# Editing a nanobody against Enhancer of rudimentary homolog

Target, Enhancer of rudimentary homolog: MSHTILLVQPTKRPEGRTYADYESVNECMEGICKMYEEHLKRMDHISPSITYGISQLFDFIDDLADLSCLVYRADIQTYQPYDKDWIKEKIYVLLCWQAQQARK

Starting nanobody: EVQLAESGGGLVEPGGSLRLSCAASGRTEDFIGMGWGRQAPGKQRELVATITIFGTTNYVDSVKGRFTISRDNAKNTVYLQMNSLKPEDTAVYYCNARSLIGLTLISESWGQGTQVTVSS

Folding the sequences together gives this model.
């Protein structure tokens, strides 16, 4: 629905900057969650514990040197930038909705 | 495991005020929100006020404008300021906490409850 551009800087090194685009805000938020899952897989020694959750995902986001997105707003015909705090809240809403649907 | 400890209940005249407190302990790192439910005699428990970890609040219509929920994130404590109390607010008030475990499972905990009685 709203074209969304994700901007990622994993470390303090600016040459590591990258971007990806998505067809919607929700697809972008799912993409960030997938980034986290791929990060866990690369660690080789992902904890066998099932205690990881939303706080660990938010810690991962906080540890990125930068994370932001540009969301196209058709009503004003421009991209609006959003920061980590906005992204965390959108991920929160998405994950809660998905968890509630899975319980049904 | 999460433990929830309520306090602040009591007897109050109509039009009066009370402030409930709830302290959470144990596994609190995955909280996504806290809140208050109530159960009046002969009725089902109803969730009356909630607050998310982002500070977004929600209230049932019967308490809007009279009750205010707030949270101290540093201490995992939630408060319910109850003003302009009515006899129909008489109930046991239960603290509620919700967690998102493993990004897929909502877990819910309730406290033991604190009695609020509004009578002339």

The site is mostly helical, including target I54 to F58 and K88 to R103, with a loop at T51 to G53. The nanobody's CDR1 lies by target I54 and S55, CDR2 gathers around Y92, and CDR3 reaches from Y52 to R103. Each chain is numbered sequentially, without an antibody numbering scheme.

All structures and binding outcomes here are computed from modelled interfaces, and none is measured. Each mutant is made from the parent, the best design so far, and compared with it.

## The rim and the hydrophobic contacts

What does D30→H/F54→V/T104→R do to the starting nanobody?

Prediction: It underperforms badly in silico. In the parent, binder F54 rests against target F58, K88, E89 and Y92, while binder D30 and T104 only graze the target. The mutant has no reliable placement, so the loss cannot be traced to one edit.

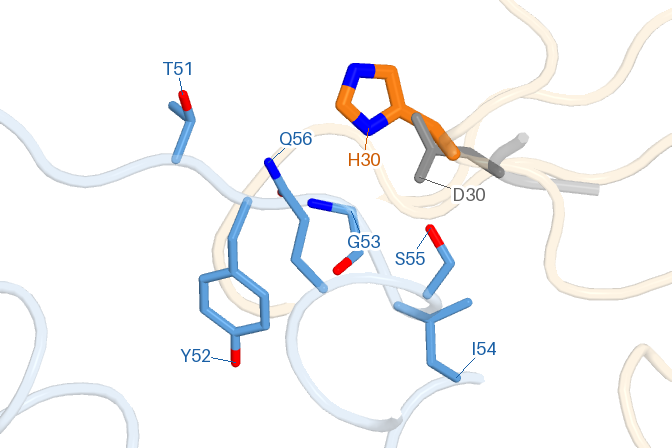
D30→H near target G53, I54 and S55, with the old side chain gray, the new one orange and target residues blue. Only one of the repeated predictions is pictured each time, with dashes for its possible hydrogen bonds; the discussion ignores those that don't recur across predictions.

How does F31→L/T104→S/I106→L compare?

Prediction: It performs about level with the parent, which stays. Binder L106 adds contact with target Q100 but lacks the backbone hydrogen bond of I106 to target R103; L31 and S104 hardly engage. Binder E29 gains contacts with target S55 and Q56 as others with Y92 disappear, so the changes may cancel.

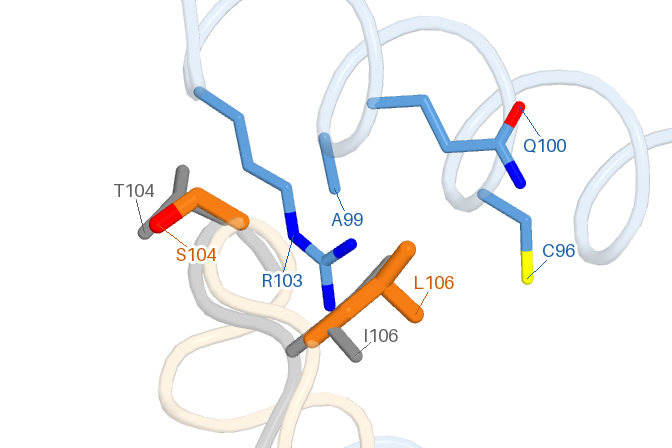
I106→L/T104→S beside target A99, Q100 and R103.

What comes of D30→I/I101→T/L103→D?

Prediction: These edits are expected to hurt. The parent's D30 and I101 are peripheral, but its L103 nestles among target Y36, G53, I54 and L57. The mutant's position is uncertain; placing a carboxylate in those largely nonpolar surroundings is a plausible cost.

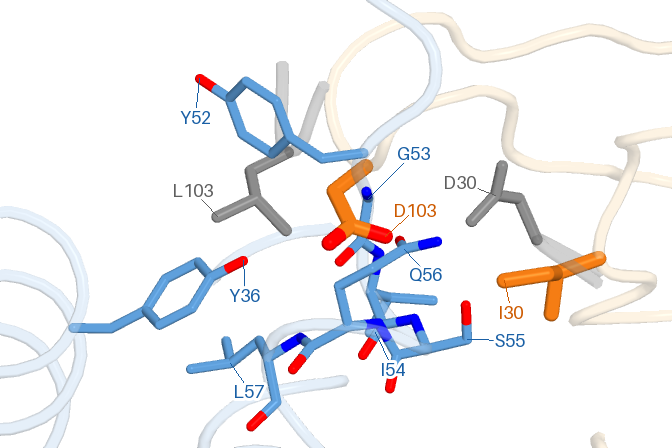
L103→D/D30→I overlaid on the parent's pose, near target Y36, G53, I54 and L57.

And D30→H/I106→E?

Prediction: The mutant underperforms in silico. Binder I106 lies against target A99 and R103, and glutamate could in principle pair with that arginine. No dependable pose emerges to show such a pairing, or what binder H30 does.

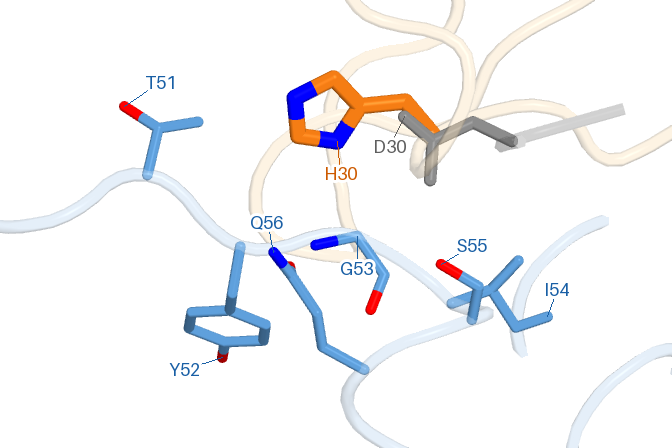
D30→H beside target Y52, G53 and I54.

What about F54→V/T104→R?

Prediction: The pair is expected to hurt greatly, much as it does with D30→H included. It shrinks the binder side chain facing target F58 and Y92 and adds a positive charge near target A99. With the pose unresolved, neither edit can be singled out.

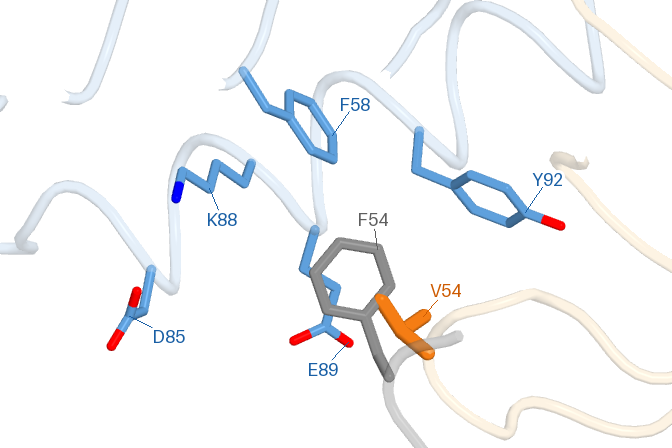
F54→V among target F58, K88, E89 and Y92.

How does F54→W/G102→S/I106→Q fare?

Prediction: It falls far below the parent in silico, with no trustworthy pose. Tryptophan may crowd target F58 and Y92. Serine also restricts the binder backbone at 102, where the parent's glycine hydrogen-bonds to the backbone of target Y52, and glutamine replaces a hydrophobic contact with target A99.

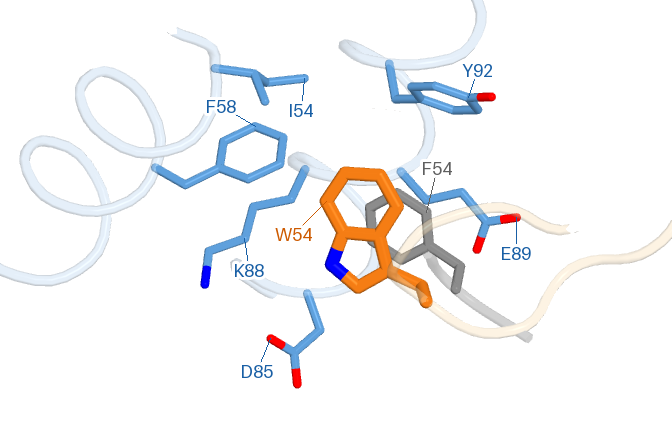
F54→W among target F58, K88, E89 and Y92.

Does T52→L/I101→L/L103→V change the picture?

Prediction: It underperforms by a wide margin and cannot be placed with confidence. The new side chains are all hydrophobic, but shape may matter: leucine is bulkier than binder T52 against target Y92, and valine has less reach than binder L103 toward target I54.

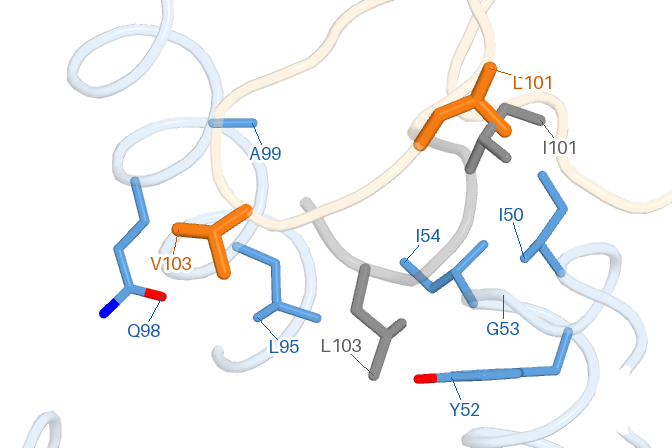
L103→V/I101→L overlaid on the parent's pose, near target Y52, G53 and I54.

## Along the target's helices

What happens with D30→H/F54→V/I106→E?

Prediction: It outperforms the parent in silico and takes its place. Binder H30 settles against target G53, V54 keeps the partners of F54, and E106 forms a salt bridge with target R103. Binder E29 gains a backbone pairing with target S55 and contact with Q56, although binder L103 leaves target Y36 and L57.

Only F54→V separates this mutant from D30→H/I106→E, so valine is expected to help in this background. Perhaps its smaller size lets the loops seat differently.

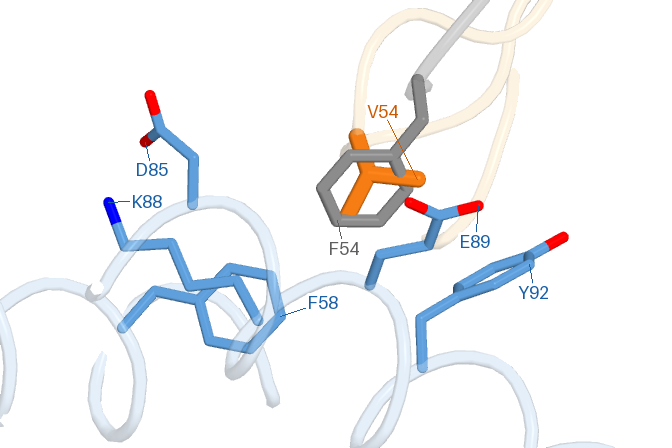
F54→V facing target F58, K88, E89 and Y92.

What does E29→Q/V54→F do to this parent?

Prediction: It is expected to hurt severely. Binder Q29 keeps a hydrogen bond to target S55 but loses the backbone pairing there and the contact with Q56. Binder F54 touches the same residues as valine, so its extra bulk reaches no new partner. Either edit could be responsible.

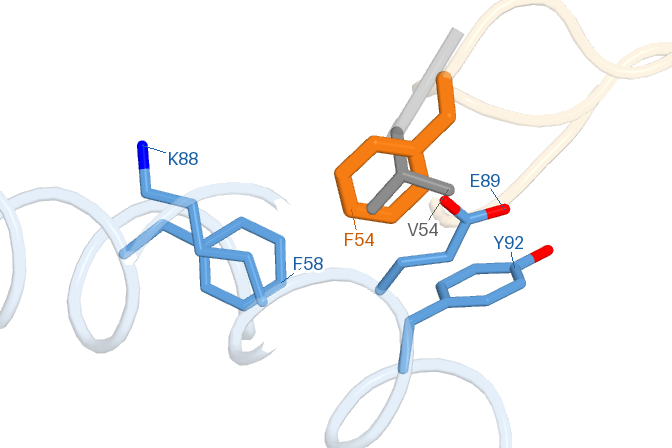
V54→F against target F58, K88, E89 and Y92.

Where does T52→S/G102→I/T104→N land?

Prediction: It underperforms heavily in silico, without a settled pose. Serine removes a methyl group from binder T52, which touches target Y92. Binder G102 and T104 only brush the target, but a branched isoleucine in place of glycine could distort CDR3.

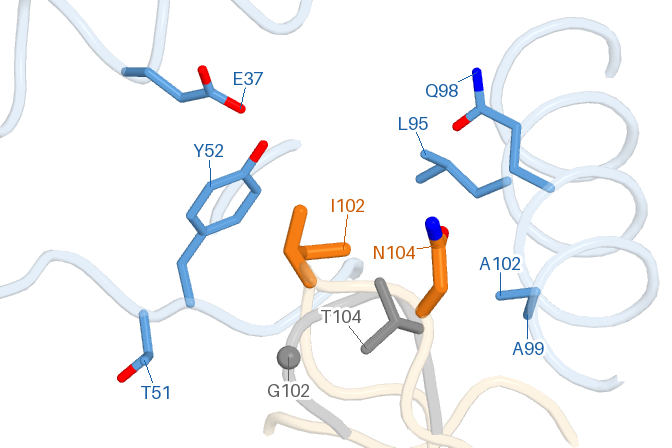
G102→I/T104→N near target T51, Y52 and A99.

What is the effect of F31→I/T104→R?

Prediction: This mutant strongly outperforms the parent in silico and replaces it. Binder I31 only skims target I54, and R104 only skims target A99, like the residues they replace. Elsewhere, binder H30 gains target Y52 and binder L103 gains target G53. These small shifts do not explain so large a gain, and neither edit is isolated.

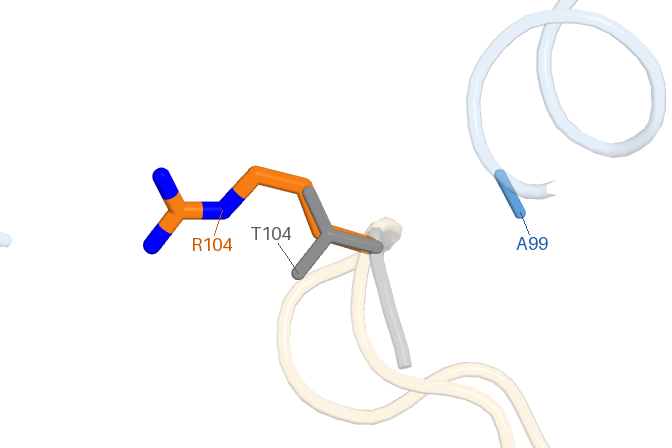
T104→R next to target A99.

How does V54→F/R104→T/E106→L perform?

Prediction: A large loss is expected. Binder L106 touches target A99, Q100 and R103 but cannot form the salt bridge, while F54 and T104 keep their predecessors' partners. Binder E29 also loses its backbone pairings with target I54 and S55, suggesting a shift across the interface.

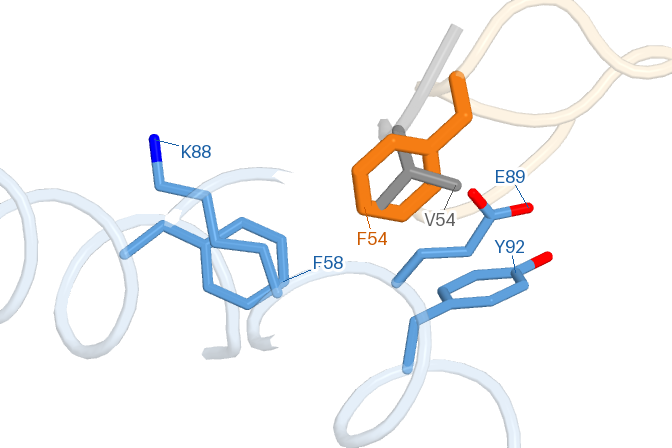
V54→F beside target F58, K88, E89 and Y92.

## Around the target's loop and out to R103

What follows from H30→G/G102→Q/R104→G?

Prediction: It underperforms sharply in silico and finds no convincing pose. Glycine removes the binder H30 ring that lies on target Y52 and G53. Removing one glycine from CDR3 and adding another may also change that loop's shape.

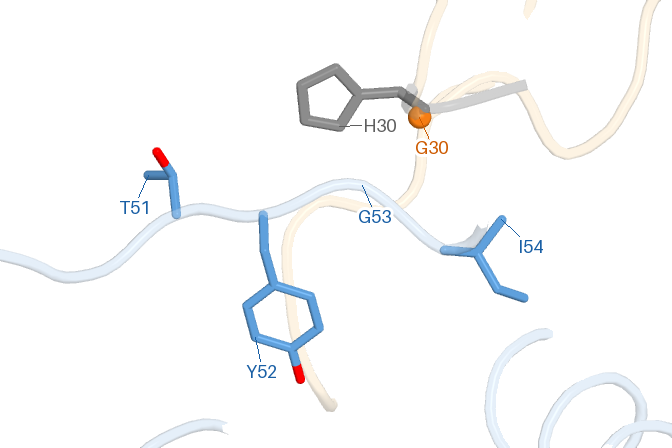
H30→G by target T51, Y52 and G53.

How about H30→D/I53→L/V54→F?

Prediction: These edits are expected to hurt considerably. Binder D30 only grazes the loop that histidine rests on, and L53 keeps target I54 and Y92 but loses S55 and F58. Binder F54 again adds no partner. A new salt bridge between binder R104 and target E37 apparently fails to compensate.

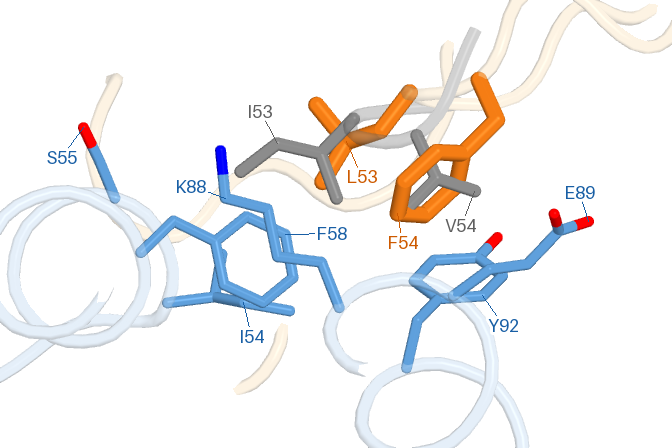
V54→F/I53→L near target I54, S55, F58 and Y92.

What does I32→N/L103→F/E106→Q yield?

Prediction: It underperforms markedly in silico, and its placement is unclear. Asparagine makes the binder's contact with target I54 and Y92 polar. Phenylalanine may crowd the space binder L103 fills among target Y52, G53, I54 and L95, and glutamine lacks the charge to pair with target R103.

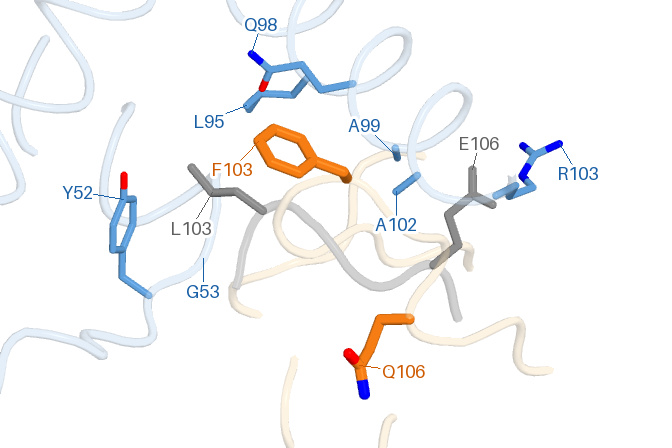
L103→F/E106→Q overlaid on the parent's pose, near target Y52, L95 and R103.

How does R27→N/E29→A/E106→Y compare?

Prediction: It is expected to hurt greatly, and no firm pose appears. Binder R27 has no lasting target contact. Alanine truncates binder E29 beside target S55 and Q56, and tyrosine removes the charge facing target R103, so both ends of the interface may suffer.

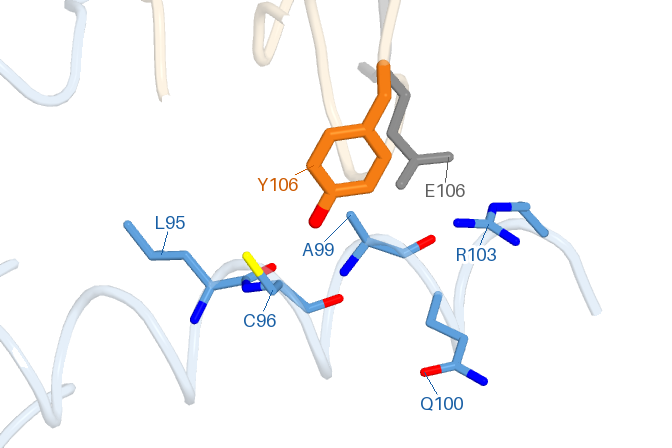
E106→Y overlaid on the parent's pose, near target A99, Q100 and R103.

## The design and its interface

The best design carries D30→H/F31→I/F54→V/T104→R/I106→E. It far outperforms the starting nanobody in silico, and its interface is modelled with confidence.

Final nanobody: EVQLAESGGGLVEPGGSLRLSCAASGRTEHIIGMGWGRQAPGKQRELVATITIVGTTNYVDSVKGRFTISRDNAKNTVYLQMNSLKPEDTAVYYCNARSLIGLRLESESWGQGTQVTVSS

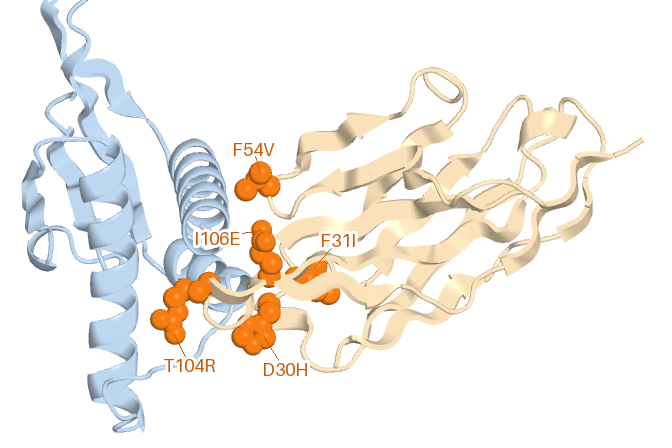
The whole final complex, with the target pale blue, the binder pale orange and side chains that differ from the start as orange spheres.

The predictions favor a compact, largely hydrophobic center. Binder I32, T52, I53 and V54 surround target Y92, which also hydrogen-bonds to binder R98, while binder L100 and L103 cover target L95. Valine appears to suit binder position 54 alongside H30 and E106, though it does not rescue every combination.

At the edges, the models favor binder E29 along the backbone of target I54 and S55, binder H30 on target Y52 and G53, and an acidic binder residue at 106 facing target R103. Binder I31 and R104 are favored together, for reasons the contacts leave open.

The predictions argue against returning an aromatic ring to binder position 54, removing the charge at 106, or replacing G102, L103 or the hydrophobic I32. These cautions come from combined edits, and context matters: the very edits that underperform in one combination all have a place in a stronger one, as D30→H, F54→V and T104→R show.